# Substitutions in an antibody Fv against KorA

The target was the bacterial KorA protein, with this sequence: MKMIEQNSVDIAFSQKAAREITVVMRSKREWYFTFIADDPVTGKPNKYTLLTQRGKLRTWADPKYLFKFLHERGVIYGNFKLNQDEKHETNKYSSNSSP

The starting Fv, numbered sequentially along each chain, was: VH: QVQLVQSGAEVKKPGASVKVSCKAFGYIFTAYSIHWVRQAPGQGLEWVGMILTEDGSTRYAQKFQGRVTMTRDTSISTAYMELSRLRSDDTAVYYCARSHIIYRPYFDSWGQGTMVTVSS VL: DIQMTQSPSSVSASVGDRVTIACQASQYIRSALNWYQQRPGKAPQLLIYKASTLHSGVPSRFSGSGSGTDFTLTINSLQPEDFATYYCQQSRSVPFTFGGGTKLEIK

Predicted structure:
Amino acid sequence: MKMIEQNSVDIAFSQKAAREITVVMRSKREWYFTFIADDPVTGKPNKYTLLTQRGKLRTWADPKYLFKFLHERGVIYGNFKLNQDEKHETNKYSSNSSP
Amino acid sequence: QVQLVQSGAEVKKPGASVKVSCKAFGYIFTAYSIHWVRQAPGQGLEWVGMILTEDGSTRYAQKFQGRVTMTRDTSISTAYMELSRLRSDDTAVYYCARSHIIYRPYFDSWGQGTMVTVSS
Amino acid sequence: DIQMTQSPSSVSASVGDRVTIACQASQYIRSALNWYQQRPGKAPQLLIYKASTLHSGVPSRFSGSGSGTDFTLTINSLQPEDFATYYCQQSRSVPFTFGGGTKLEIK
């Protein structure tokens, strides 16, 4: 699963490149979304999700705001995973301030 | 503020190798790809290849296949391009540029360029 | 490989003029076309992506049009800072090839 910044998510949705949009309940207070898009170089499908500016998985405590976020980006239907039993990772990515 | 800072100019002899670095600032390095583009003196832009910084997978222009290696070190947000068996027509400014990793690439931030001079 | 042909290779113009630059792809690329500006001694800078979408912070005097194989960059009311070299680039398939460039010079 590849993690991308909001600018890239906005490009994917505005270009209609996102499919199989899925809302995931990781816990009762941790909701996020995934989507599938084709790799622009290989053509193979990849799964994507949104990072925060701090390099962590973007989550919502209240799913109402996640649905508002998706609706504002043109999503009118999708999939749900309300109980996910897969091991979750918290990815920490390198980010440097300008020198 | 997104910034890409490249290593300094290099002078090489034919047959040698060069390794250029590109350090990223102001964004999450693994959320974007790094592309390499060169420009011979007085000439246009030529795409060399790319690396997906998250997993290290690469694609190269066919003319560089077998001579170029692109790598990265995510712990220091740095990408590298190594070009081997240098010839005089490899003399160029080498740029790194970032692109989002979804849909069609476009290069929204560029390094300052690294001059590589290959002379006998 | 997709070849990108730019014309003209150079153009002389005055401040306030309108200039158009053409870019033609050897294969159908839909709207997968970017435009870059390169001032002398500087790295290129993105102007336009997806044929017609202005990059953030680019002045509205720049516009792009076209789809398929034929594209144009238009600069309305040239400013002193617009005298530079302009490149198109296809983003449809690897290698992501550039046009030969168009040098815009002050008359």

Every structure and outcome described here was predicted by computation, and none was measured.

## The target helix and the Val41 loop

Round 1 made the substitution light K50Y, which scored far above the start and became the running best. In CDR-L2, light Lys50 had rested against Gln15 of the target helix, whereas tyrosine reached both Gln15 and Ile11. Covering that nonpolar side chain with a ring probably outweighed the loss of heavy Ile101's contacts with target Lys2 and Tyr48.

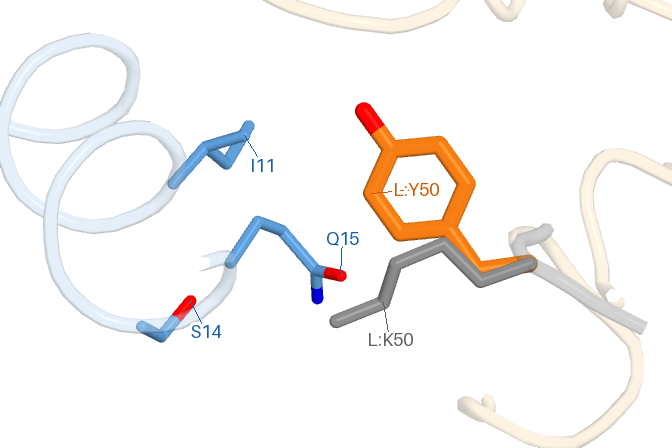
Light K50Y, with the old side chain in gray, the new one in orange, and target Ile11, Ser14 and Gln15 in blue. The close-ups each come from a single predicted structure, whose polar contacts are dashed; the text counts only contacts that most of the models share.

In round 2, heavy Y103L scored below the running best. This CDR-H3 leucine kept tyrosine's contacts with target Ile11 and Gln15 and added Ala17. The cost may have arisen elsewhere: heavy Tyr106 and light Tyr50 both left target Ile11, and heavy Glu54 lost its salt bridge to target Lys2.

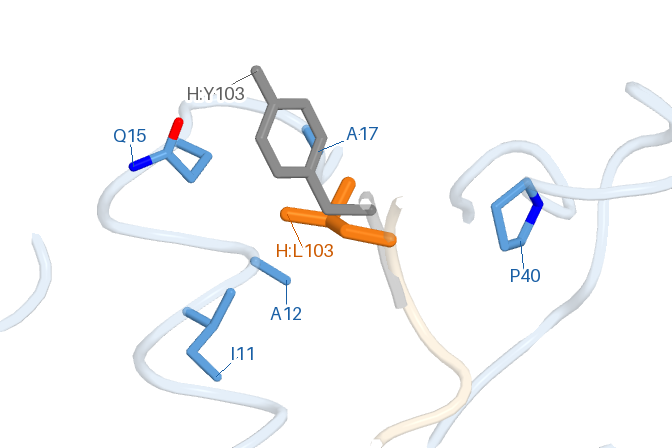
Heavy Y103L beside target Ile11, Gln15 and Ala17.

Heavy R59Y, in round 3, scored far below the running best. In CDR-H2, the arginine had lain against target Val41 and hydrogen-bonded to its backbone, and tyrosine kept only the packing. Although heavy Tyr103 gained target Ala17, heavy Glu54 and Asp55 both lost their salt bridges to target Lys2, a plausible source of the penalty.

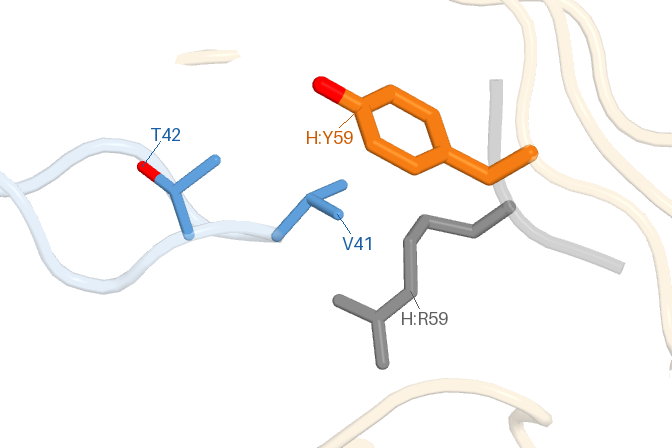
Heavy R59Y with target Val41 and Thr42.

## The CDR-H1 and CDR-H3 contacts

Round 4 tried heavy I28E, and it scored far below the running best. The CDR-H1 isoleucine had packed against target Leu51 and Gly55, with a backbone hydrogen bond to Glu5. The variant could not be placed reliably on the target, so it is only an inference that a charged carboxylate suited this nonpolar patch poorly.

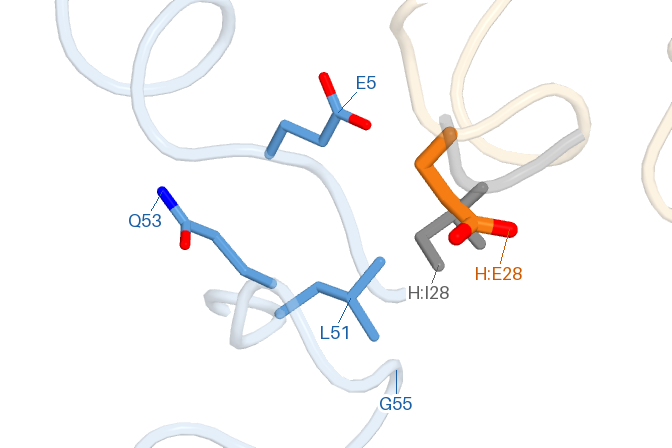
Heavy I28E near target Glu5, Leu51, Gln53 and Gly55.

With heavy H100Y in round 5, the design scored far below the running best. The histidine in CDR-H3 had touched target Ile11, but tyrosine gave no dependable model of the complex. Its larger ring may not have fitted beside the helix.

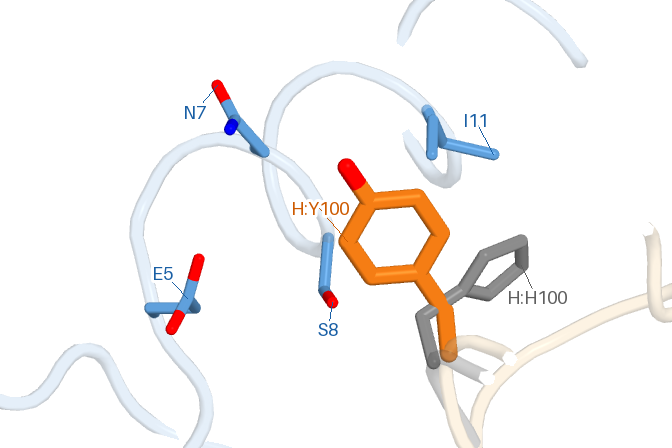
Heavy H100Y with target Glu5, Asn7, Ser8 and Ile11.

Heavy I101L scored below the running best in round 6. Isoleucine had sat against Ile4 on a target strand, while leucine only grazed Ile4, Ser8, Pro40 and Tyr48. Heavy Tyr103 gained target Ala17, but the heavy Glu54 salt bridge disappeared. Since leucine and isoleucine are isomers, the position of the branch probably mattered more than hydrophobicity.

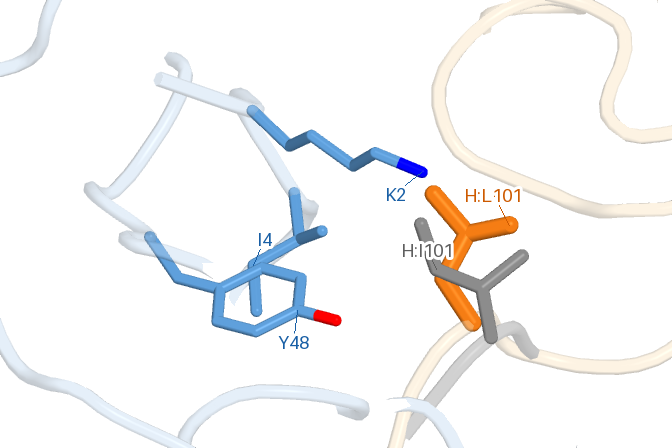
Heavy I101L beside target Lys2, Ile4 and Tyr48.

In round 7, heavy Y103V scored about level with the running best and was not kept. Valine held target Ile11 and exchanged Gln15 for Ala12. Heavy Ala31 reached target Ile4, and heavy His100 gained packing with target Asn7 and a hydrogen bond to Ser8. These gains may have offset losing the heavy Glu54 salt bridge and the contacts of heavy Tyr106 and light Tyr50 with target Ile11.

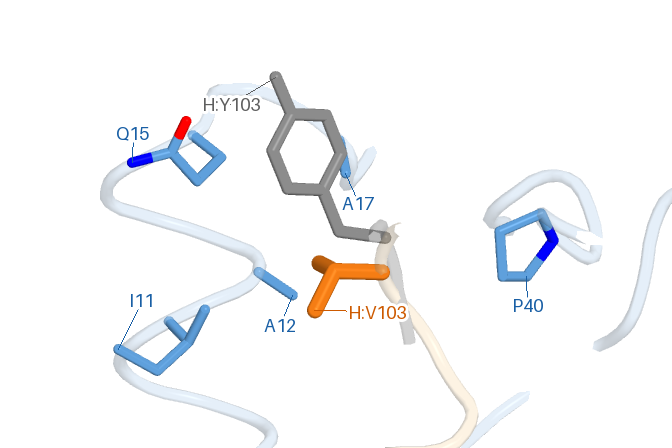
Heavy Y103V near target Ile11, Ala12 and Gln15.

## Around target Val41, Ile11 and Pro40

Round 8 introduced heavy R59F, which scored about the same as the running best and was set aside. Phenylalanine gave up the hydrogen bond to the target Val41 backbone but lay against both Val41 and Thr42. Unlike tyrosine, it left the salt bridges to target Lys2 intact, which may explain why such similar rings fared differently.

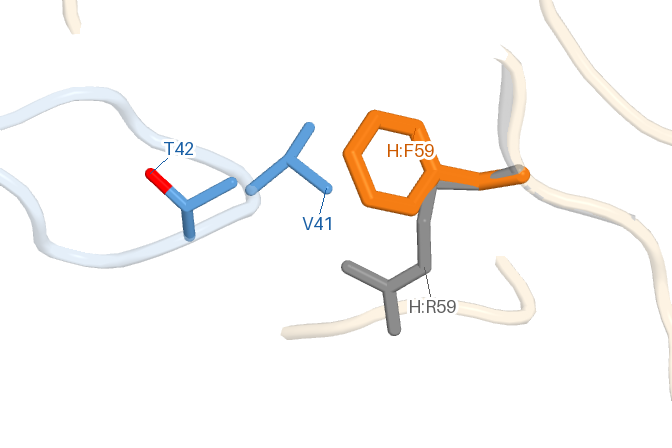
Heavy R59F with target Val41 and Thr42, the old binder laid onto the new pose.

Heavy H100I, in round 9, scored above the running best and was carried forward with light K50Y. Like histidine, isoleucine contacted target Ile11. Around it, heavy Ile101 regained target Lys2, and hydrogen bonds formed from heavy Tyr103 to target Gln15 and from heavy Tyr106 to target Asn7. A compact aliphatic side chain apparently seated CDR-H3 better than either ring.

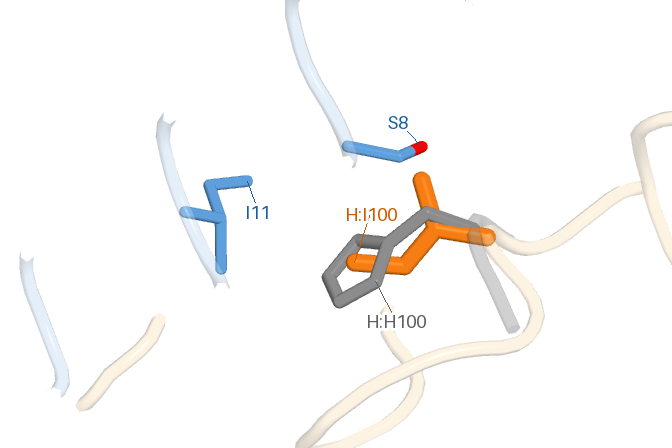
Heavy H100I beside target Ser8 and Ile11.

In round 10, light R92Y scored roughly even with the running best and was not adopted. The CDR-L3 arginine had only brushed target Pro40, and tyrosine found no lasting contact, so this position seemed to contribute little.

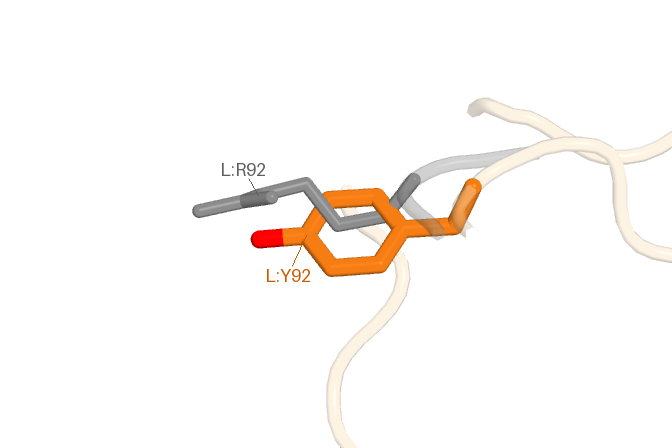
Light R92Y, with no target residue close enough to be drawn.

## The CDR-H3 tip between helix and strands

Round 11 tested heavy I102W, which scored far below the running best. Isoleucine had nestled between Ser8 and Ala12 of the target helix and Phe35, Ala37 and Tyr48 of the strands. No trustworthy arrangement emerged with tryptophan, whose indole was probably too large for this pocket.

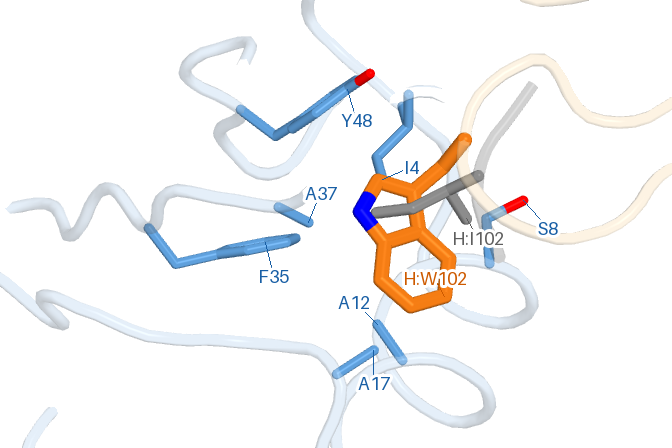
Heavy I102W among target Ser8, Ala12, Phe35, Ala37 and Tyr48.

Heavy Y103F scored on a par with the running best in round 12, and tyrosine stayed. Phenylalanine preserved the packing against target Ile11, Gln15 and Ala17 but lacked the hydroxyl that had bonded to Gln15. That hydrogen bond therefore appeared to add little to predicted binding.

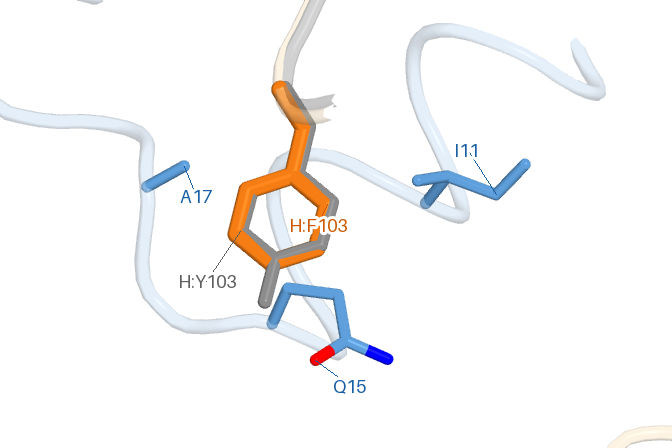
Heavy Y103F with target Ile11, Gln15 and Ala17.

## CDR-H2 at target Lys2 and Val41

In round 13, heavy D55L scored far below the running best. Aspartate had formed a salt bridge with target Lys2, whereas leucine made no persistent contact. Heavy Glu54 and Ile101 also let go of that lysine, suggesting that the aspartate's charge helped position it for the others.

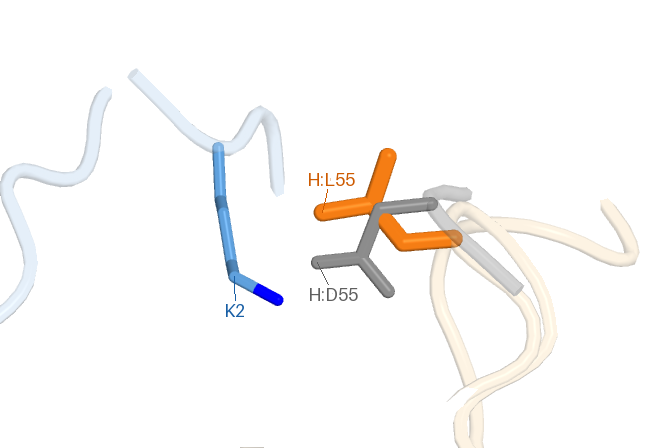
Heavy D55L beside target Lys2.

Round 14 brought heavy R59N, which scored above the running best and joined light K50Y and heavy H100I. Asparagine stayed against target Val41 without arginine's hydrogen bond, and heavy Pro105 gained contact with target Pro40. A shorter side chain may have let this target loop settle closer than arginine or the aromatic rings allowed.

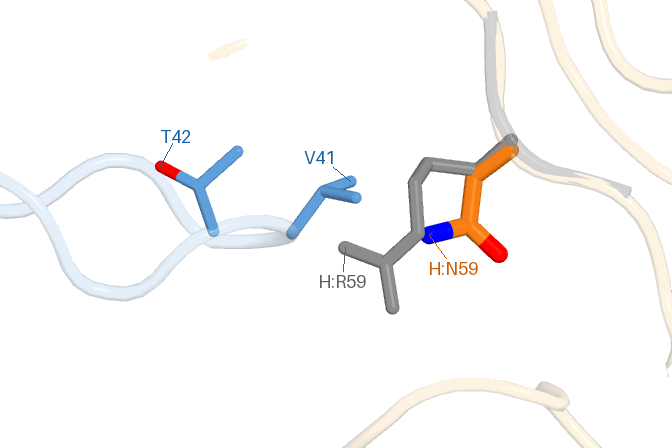
Heavy R59N near target Val41 and Thr42.

Heavy E54D, in round 15, scored about level with the running best and was not retained. The shorter acid still paired with target Lys2, although heavy Pro105 lost target Pro40. Keeping the charge seemed sufficient here, and the result cast doubt on the proline contact as the whole explanation for round 14.

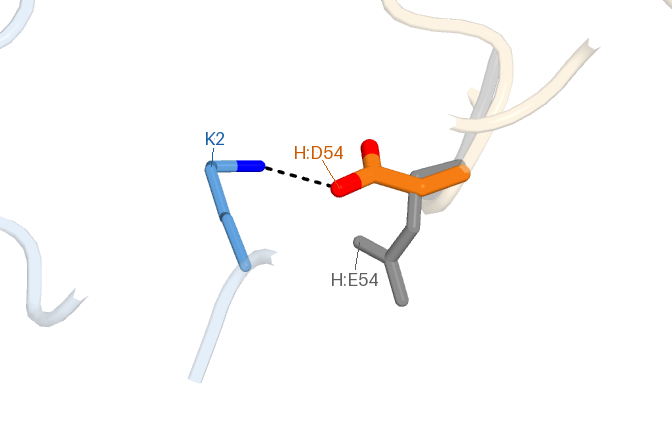
Heavy E54D with target Lys2.

## CDR-H3 along the helix and strands

In round 16, heavy I102W was made on the updated running best and scored far below it. The isoleucine's pocket now included target Ile4 as well, and tryptophan again left the binding mode uncertain. Excess bulk remained the likely cause.

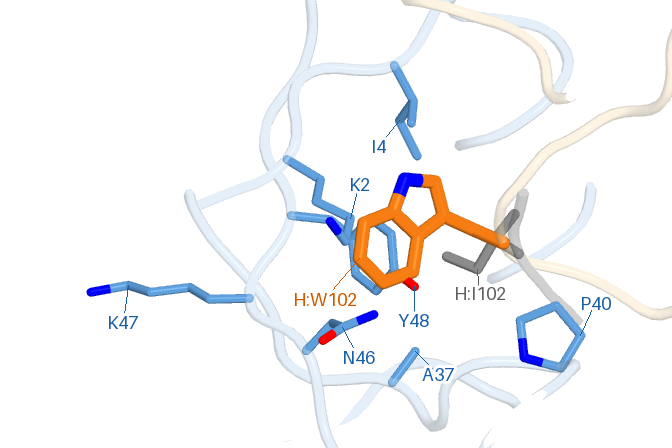
Heavy I102W near target Ile4, Ala37, Pro40 and Tyr48, the variant laid onto the earlier design's pose.

Round 17 returned to heavy Y103L, which scored far below the running best. Leucine still touched target Ile11 and Gln15 but lost Ala17 and the hydrogen bond to Gln15. Heavy Glu54, Asn59 and Ile100 parted from target Lys2, Val41 and Ile11, respectively, while heavy Ile28 gained target Glu5 and light Tyr50 regained target Gln15. Because valine and phenylalanine had been tolerated, leucine's particular shape may have disturbed the wider interface.

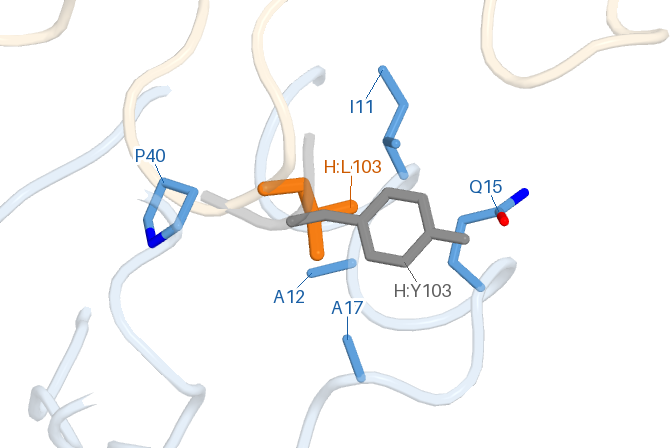
Heavy Y103L among target Ile11, Ala12, Gln15 and Ala17.

Heavy I101Q scored far below the running best in round 18. Isoleucine had packed against target Lys2 and Ile4, with a backbone hydrogen bond to Tyr48. Glutamine merely skimmed target Ile4, Pro40 and Tyr48, and heavy Glu54 and Asp55 lost their salt bridges. A flexible polar side chain probably could not reproduce isoleucine's fit against the strand.

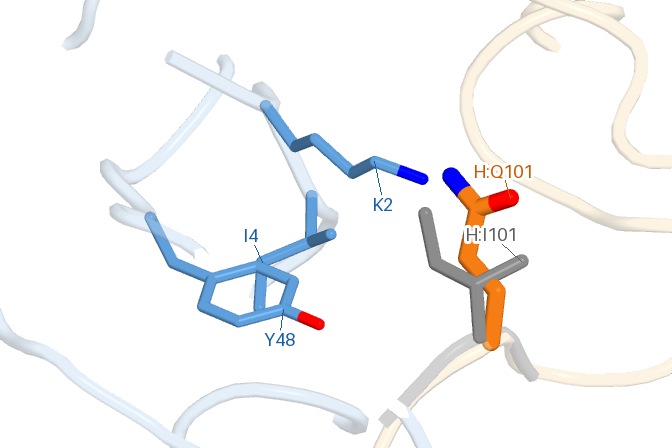
Heavy I101Q beside target Lys2, Ile4 and Tyr48.

## The whole interface

The best design overall came from round 14, combined light K50Y with heavy R59N/H100I, and scored far above the start, with a confidently predicted interface.

Its sequence was: VH: QVQLVQSGAEVKKPGASVKVSCKAFGYIFTAYSIHWVRQAPGQGLEWVGMILTEDGSTNYAQKFQGRVTMTRDTSISTAYMELSRLRSDDTAVYYCARSIIIYRPYFDSWGQGTMVTVSS VL: DIQMTQSPSSVSASVGDRVTIACQASQYIRSALNWYQQRPGKAPQLLIYYASTLHSGVPSRFSGSGSGTDFTLTINSLQPEDFATYYCQQSRSVPFTFGGGTKLEIK

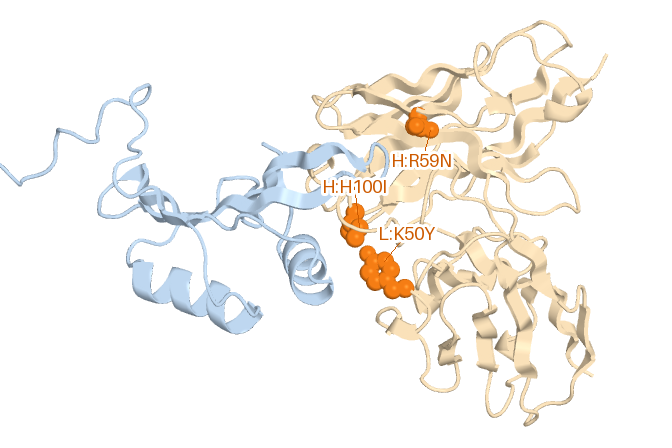
The whole final complex, with the target in pale blue, the binder in pale orange and the side chains that differ from the start as orange spheres.

Against KorA, the predictions favored a closely fitted nonpolar CDR-H3, with isoleucine at heavy 100 against target Ile11, at heavy 101 against target Ile4, and at heavy 102 in the pocket between helix and strands. Along the helix they preferred tyrosine to lysine at light 50 and accepted tyrosine, phenylalanine or valine at heavy 103. Around this core they favored acids at heavy 54 and 55 for target Lys2, a small asparagine at heavy 59 beside target Val41, and isoleucine at heavy 28 against target Leu51.

They disfavored large rings at heavy 100 and 102, leucine or glutamine at heavy 101, leucine at heavy 55 and 103, tyrosine at heavy 59 and glutamate at heavy 28.